Researcher: A small alanine, exposed on a helix with acidic residues nearby, sits at the centre of this site. The target is arsenate reductase: MNSPGDTMKTPPHVLFVCVKNGGKSQMAAGLMNNIAGDSVDVASGGTKPGTSLNQLSVDSLAELGIDISEGSPKPVTPADLEAADVVVTLGREAKVHAPDGTRLETWDTDEPSERGIDGIERMRLVRDDISERVKDLLSRLQS

The starting binder is a nanobody: DVQLVESGGGLVQPGGSLRLSCAASESISSVYLIAWYRQGPGEQRELVAVIRKDEKAFYADSVKGRFTISRDNAKNMVYLLMSNLRPEDTAVYYCNRSRNGPWGQGTQVTVSS

Predicted starting complex, target first:
């Protein structure tokens, strides 16, 4: 009956990290916020942030009614890592040093381009893979 | 702070058509997306259709080919043209910028067999 945010405790804070913070981590944060709302605190960042969002990522989420278009790439800071209860890196290239006691997960997300799928079709598959992982993580946080 | 008000619902026979309207209190020209949702009796609210500010649209599989979403930024309106209606389309319909609310009162569509 009670959600994580219904009692006197604060919602868990989840930080999604990728290299550029223009695609995968922005999508993960948008998907988690859409599903969980105020039950979690969600942020994202990049280890080497780019300058703009990946338009295919924005478009693929728009198909689901999720609007991430006002976001922008930003760096992950030590303060971000210290504030997070869970840090999730998407892909093997994004590396962070999480503080002691902070849960760190690495998601080796699907890369459909390795089998010749590109464009919006690729991004839909990437989105859907991330969505399933987000749902799984949420179920573990809300137990 | 854009408020959205739904209208145009009613009772219709299977195979019929209705056009729903979503009137905005302020300009929607810069609003990236607006969507229609619906909630049937005892069901969770579900996404029906999305319209982006560049007028590209997306639809739930259950309504694809039968429903058309459009927006008129000059009039601050979003429309949902529903064709070939089925009893399963019976629901309260809502328009919103976000699935998380706040929600208006919605507009009831009843498709009676």
């Amino acid at each position: 009956m009670n959600s994580p945010g219904d009692t006197m405790k604060t919602p868990p804070h989840v930080l999604f990290v990728c290299v550029k913070n223009g695609g995968k981590s922005q999508m993960a944060a948008g998907l988690m916020n859409n599903i969980a709302g105020d039950s979690v605190d969600v942020a994202s960042g990049g280890t080497k942030p780019g300058t703009s969002l990946n338009q295919l990522s924005v478009d693929s989420l728009a198909e689901l009614g999720i609007d991430i278009s006002e976001g922008s790439p930003k760096p992950v800071t030590p303060a971000d890592l210290e504030a997070a209860d869970v840090v999730v890196t998407l892909g093997r290239e994004a590396k962070v040093h999480a503080p002691d006691g902070t849960r760190l997960e690495t998601w080796d997300t699907d890369e459909p381009s390795e089998r010749g799928i590109d464009g919006i079709e690729r991004m839909r598959l990437v989105r859907d893979d991330i969505s399933e992982r987000v749902k799984d993580l949420l179920s573990r946080l809300q137990s | 702070d854009v408020q959205l008000v739904e209208s145009g619902g009613g009772l219709v026979q299977p195979g019929g058509s209705l056009r729903l309207s979503c009137a905005a209190s302020e300009s929607i020209s810069s609003v990236y997306l607006i969507a229609w949702y619906r909630q049937g009796p005892g069901e969770q609210r579900e996404l029906v259709a999305v319209i982006r500010k560049d007028e590209k649209a997306f639809y739930a599989d259950s309504v694809k080919g039968r429903f058309t979403i459009s927006r008129d930024n000059a009039k601050n309106m979003v429309y949902l043209l529903m064709s070939n209606l089925r009893p399963e389309d019976t629901a309260v319909y809502y328009c919103n910028r976000s699935r998380n609310g706040p929600w208006g009162q919605g507009t009831q569509v009843t498709v009676s067999s």

How do they meet?

Modeller: That alanine is the target's Ala62, surrounded by the binder's Tyr32 and Leu33 from CDR1 and Arg52 from CDR2. Numbering runs sequentially along each chain, without an antibody scheme. Every structure and outcome here is computed, and none is measured in a lab. Each step makes one substitution in the binder and is compared with the template, the best design so far.

Researcher: Tyr32Leu: good or bad idea for binding?

Modeller: Bad idea; predicted binding drops. The binder's Tyr32 lies across the target's Val58 and Ala62 on the helix, and Asp67 and Ser69 in the following loop. With leucine, no reliable binding pose emerges. A shorter, branched side chain may span that patch less well than a flat ring.

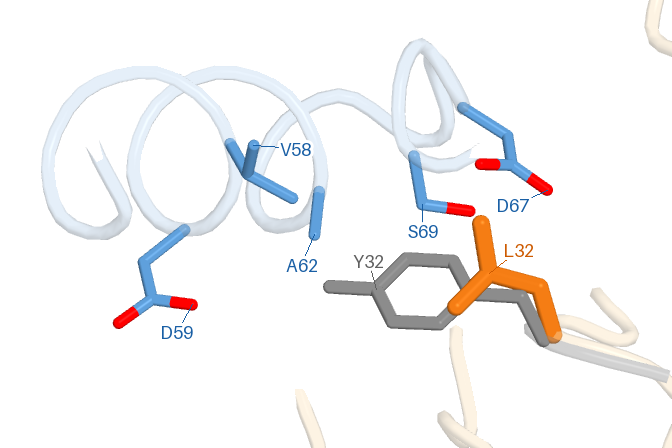
Tyr32Leu overlaid on the earlier pose, with the old side chain gray, the new one orange and target residues, including Val58, Ala62, Asp67 and Ser69, blue. Here and below, any dashes link polar atoms that lie close in one sampled model; the description keeps to bonds found in a majority of the models.

Researcher: Compare Tyr32Phe with the template: which binds more tightly?

Modeller: The variant is predicted to, and it becomes the template. Phenylalanine touches the same target residues, so the contacts don't explain the gain. It lacks only the hydroxyl, which may cost something to shield from water without earning a hydrogen bond in return.

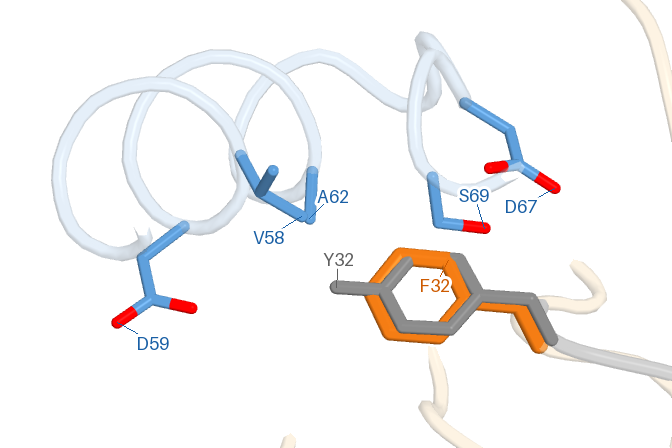
Tyr32Phe beside the target's Val58, Ala62, Asp67 and Ser69.

Researcher: Does Leu33Phe make a better binder?

Modeller: No, a far worse one in the prediction. The binder's Leu33 nestles against the target's Ala62, Gly65 and Asp67, where the helix turns into the loop. The variant's placement is uncertain, but a rigid ring is plausibly too bulky so near the target's backbone.

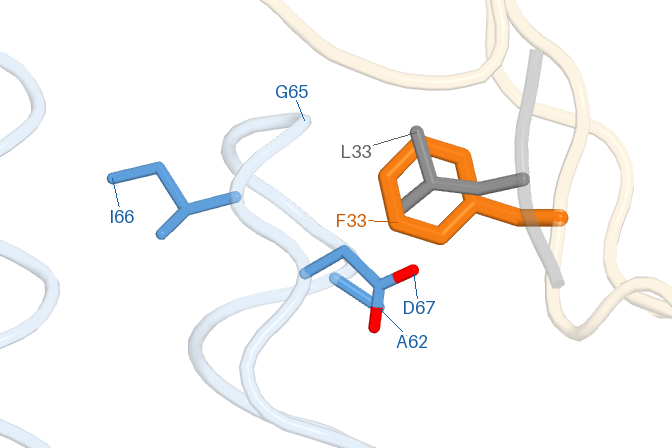
Leu33Phe beside the target's Ala62, Gly65 and Asp67.

Researcher: Does Asn100Phe weaken binding?

Modeller: Yes, the computed binding is weaker. The binder's Asn100, in CDR3, only grazes the target's Asn33, Asn34 and Gly37, and phenylalanine leaves the complex without a dependable pose. This largely polar edge may offer little to a big hydrophobic ring.

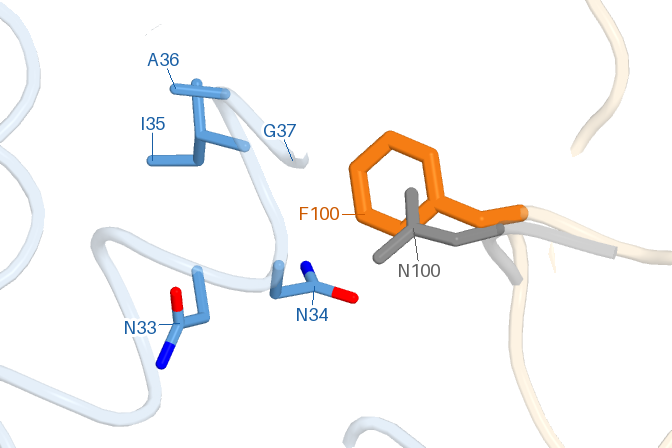
Asn100Phe near the target's Asn33, Asn34 and Gly37.

Researcher: State how Phe58Tyr alters the interaction.

Modeller: The predicted interaction is greatly enhanced, and this substitution joins Phe32 in the template. The binder's Phe58, in CDR2, rests against the target's Glu63; tyrosine keeps that contact and also reaches Ala62. Its hydroxyl may suit the acidic surroundings, though no specific hydrogen bond appears.

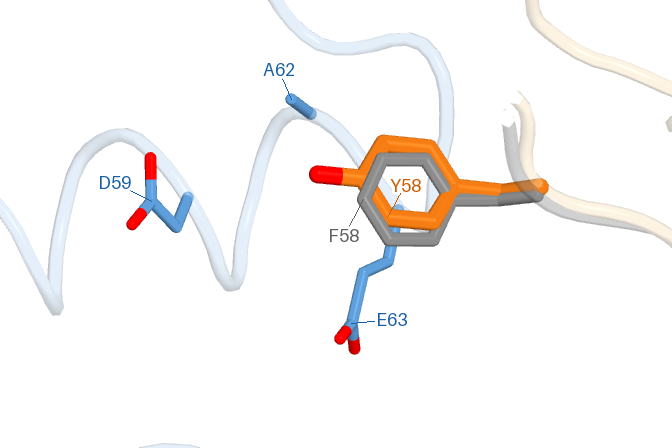
Phe58Tyr beside the target's Asp59, Ala62 and Glu63.

Researcher: Is Tyr58Lys stronger or weaker than the template?

Modeller: Much weaker, as modelled. The binder's Tyr58 covers the target's Ala62 and Glu63, whereas the lysine variant cannot be placed with confidence. A positive charge might seem a natural partner for glutamate, but it apparently cannot stand in for the ring's broad face.

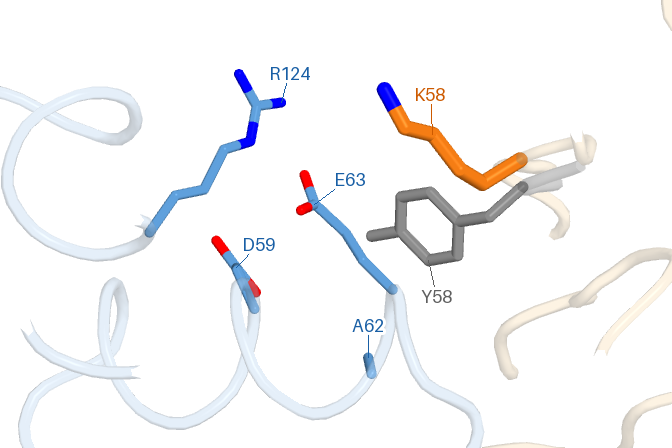
Tyr58Lys near the target's Asp59, Ala62, Glu63 and Arg124.

Researcher: Leu33Ser: good or bad idea?

Modeller: Bad idea; predicted affinity falls sharply, and the pose becomes uncertain. Serine is small and polar, and probably cannot fill the space leucine occupies against the target's Ala62, Gly65 and Asp67. Together with the phenylalanine result, this suggests a need for a medium-sized hydrophobic side chain.

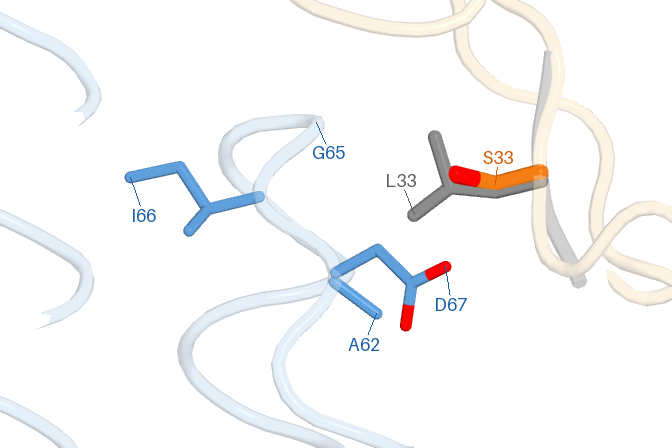
Leu33Ser overlaid on the earlier pose, beside the target's Ala62, Gly65 and Asp67.

Researcher: Which binds more tightly, Phe32Leu or the template?

Modeller: The template, by a wide predicted margin. The binder's Phe32 bridges the target's helix and loop, while leucine again gives no trustworthy arrangement. Leucine has now lost to both aromatic residues, so hydrophobicity alone seems insufficient.

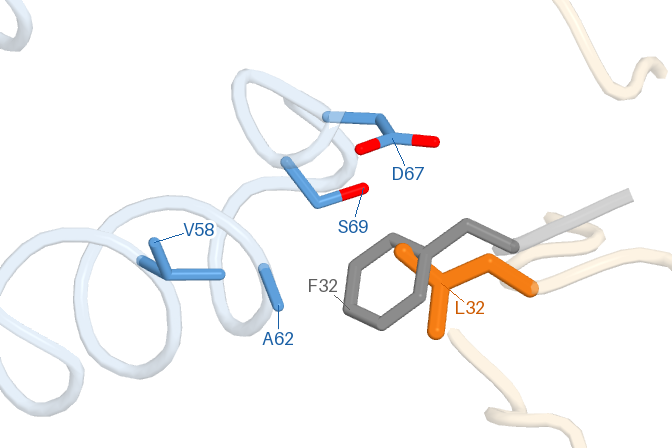
Phe32Leu beside the target's Val58, Ala62, Asp67 and Ser69.

Researcher: Does Phe32Gly improve the binder?

Modeller: No, it is predicted to be far worse. With no side chain, the position loses the target's Val58 and Ala62 and just brushes Asp67 and Ser69. The binder's Arg52 picks up contact with Ala62, but that evidently does not make up for the missing ring.

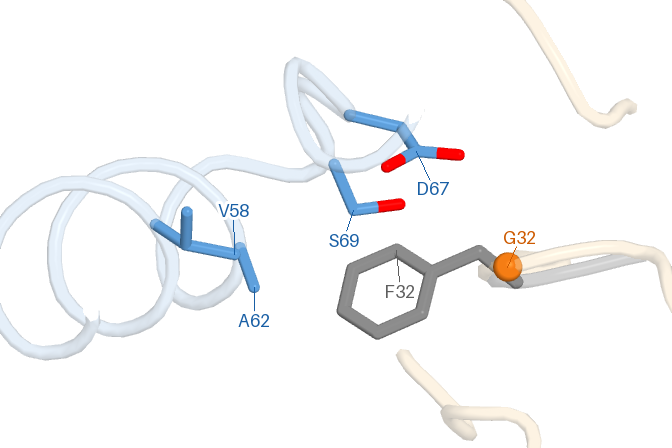
Phe32Gly beside the target's Val58, Ala62, Asp67 and Ser69.

Researcher: Would Phe32Lys make this a weaker binder?

Modeller: Yes, a much weaker one by the prediction. Lysine could in principle pair with the target's Asp67, but no convincing pose forms. A flexible, charged chain is probably a poor cover for the nonpolar Val58 and Ala62 that phenylalanine shields.

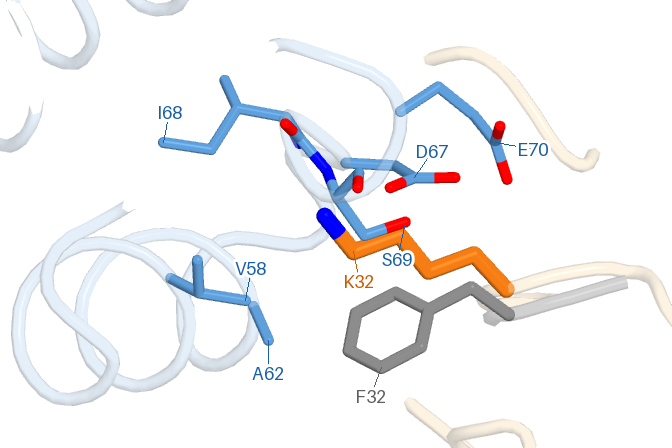
Phe32Lys overlaid on the earlier pose, near the target's Val58, Ala62, Asp67 and Ser69.

Researcher: How does Arg52Gln alter the interaction?

Modeller: The modelled interaction is greatly diminished. The binder's Arg52 forms a salt bridge with the target's Asp59; glutamine, shorter and neutral, touches Ala62 instead. The binder's Lys56 takes up a bridge to Asp59, yet that does not rescue the design, which suggests that it matters where the charge comes from.

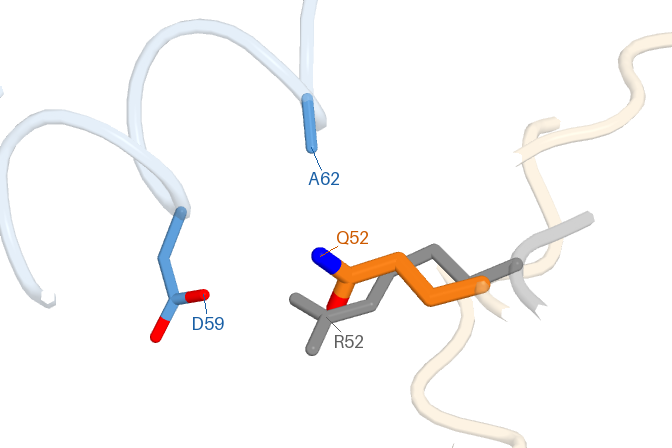
Arg52Gln beside the target's Asp59 and Ala62.

Researcher: Is Asn100Tyr stronger or weaker than the template?

Modeller: Weaker, in the prediction. In the current template, the binder's Asn100 hydrogen-bonds to the backbone of the target's Asn33. Tyrosine leans against Asn33 and Asn34 but gives up that bond. Both aromatic replacements fare worse, so a compact polar group seems the better match.

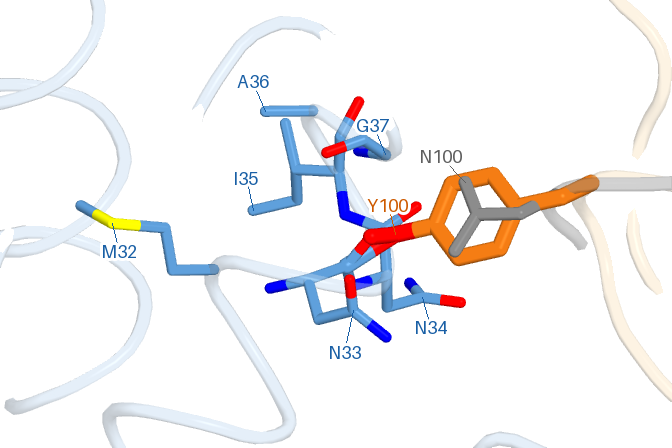
Asn100Tyr near the target's Asn33, Asn34 and Gly37.

Researcher: Is Arg52Tyr a good or bad idea?

Modeller: Bad idea; expected binding drops steeply, with no well-defined pose. Tyrosine can donate a hydrogen bond, but it cannot reproduce arginine's salt bridge to the target's Asp59. As with glutamine, losing the positive charge is the likely cause.

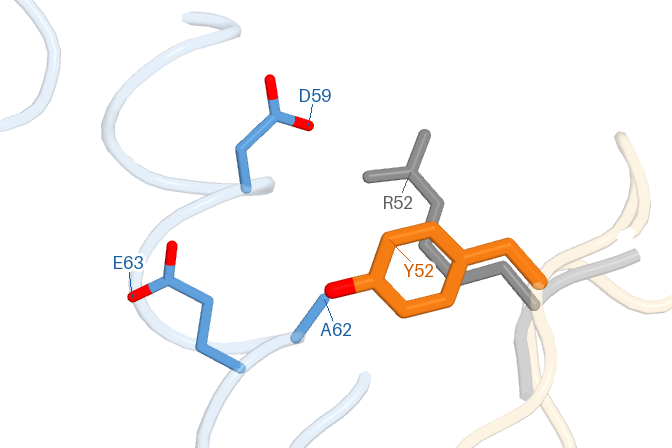
Arg52Tyr near the target's Asp59, Ala62 and Glu63.

Researcher: Compare Arg99Tyr with the template: which binds more tightly?

Modeller: Neither; their predicted binding is about equal, and the template keeps arginine. The binder's Arg99, in CDR3, lies against the target's Asn34, which tyrosine scarcely reaches. Losing both the charge and most of that contact makes little difference, so the position is probably peripheral.

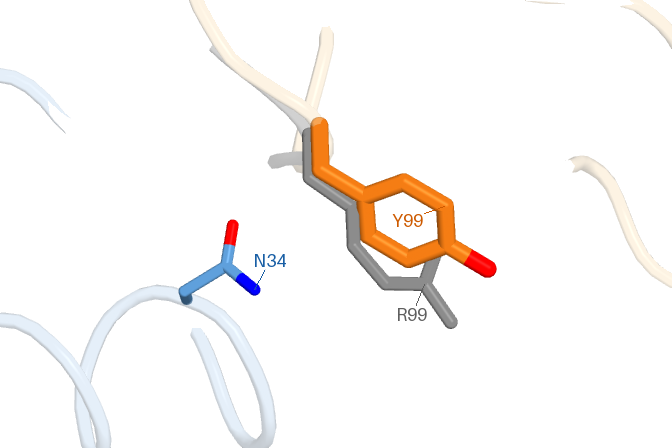
Arg99Tyr beside the target's Asn34.

Researcher: Does Lys56Arg make a better binder?

Modeller: Yes, it is predicted to, and the substitution enters the template. The binder's Lys56, in CDR2, has no consistent contact with the target, whereas arginine forms a salt bridge to Asp59. The binder's Arg52 keeps its own bridge and also gains contact with Ala62. The charge is unchanged, so arginine's longer reach and broad guanidinium group probably account for the difference.

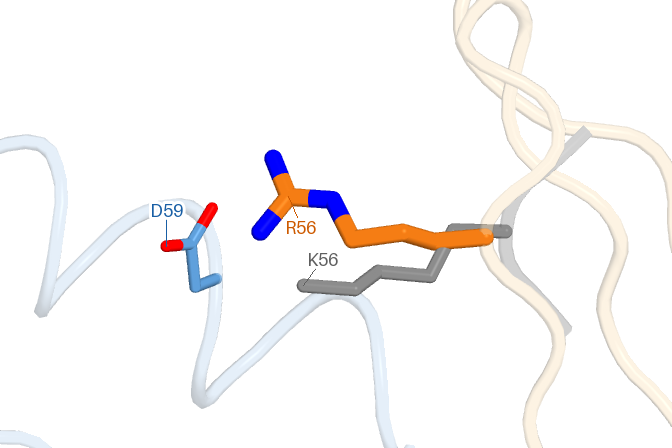
Lys56Arg beside the target's Asp59.

Researcher: Does Tyr58Ile weaken binding?

Modeller: Yes, predicted binding is far weaker. Tyrosine spreads over the target's Ala62 and Glu63, while the isoleucine variant has no credible pose. Isoleucine is hydrophobic but short and branched near the backbone. Taken with lysine, it points to a need for an aromatic ring.

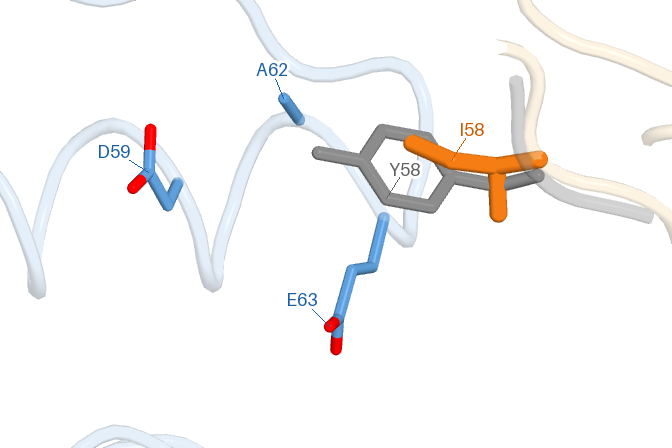
Tyr58Ile near the target's Asp59, Ala62 and Glu63.

Researcher: Which design comes out best overall?

Modeller: The one carrying Tyr32Phe, Phe58Tyr and Lys56Arg. It is predicted to bind far better than the start, with a confidently modelled interface: DVQLVESGGGLVQPGGSLRLSCAASESISSVFLIAWYRQGPGEQRELVAVIRKDERAYYADSVKGRFTISRDNAKNMVYLLMSNLRPEDTAVYYCNRSRNGPWGQGTQVTVSS

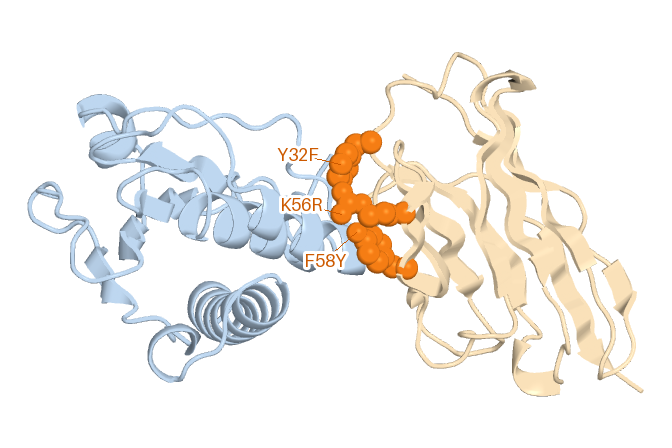
The whole final complex, with the target pale blue, the binder pale orange and the side chains changed by Tyr32Phe, Phe58Tyr and Lys56Arg as orange spheres.

Researcher: What does this target want from a binder?

Modeller: The predictions favor a close-fitting collar around the target's Ala62, with positive charge directed at Asp59. Binder position 32 needs an aromatic ring across Val58, Ala62, Asp67 and Ser69, preferably phenylalanine. Position 58 needs one over Ala62 and Glu63, and there tyrosine is preferred, so the same hydroxyl is welcome at one spot and unwelcome at the other. Position 33 suits leucine where the helix meets the loop. Arginines at 52 and 56 share the target's Asp59.

At the edge, the predictions favor keeping the binder's Asn100 for its hydrogen bond to the backbone of the target's Asn33, while position 99 tolerates either arginine or tyrosine. The binder's Leu47 and Val50 touch the target's Leu64 and Gly65, respectively, but their importance is untested.

The predictions argue against replacing either ring with an aliphatic side chain or lysine, even with acidic target residues close by. They also disfavor a much larger or smaller residue at 33, a neutral one at 52, and an aromatic one at 100.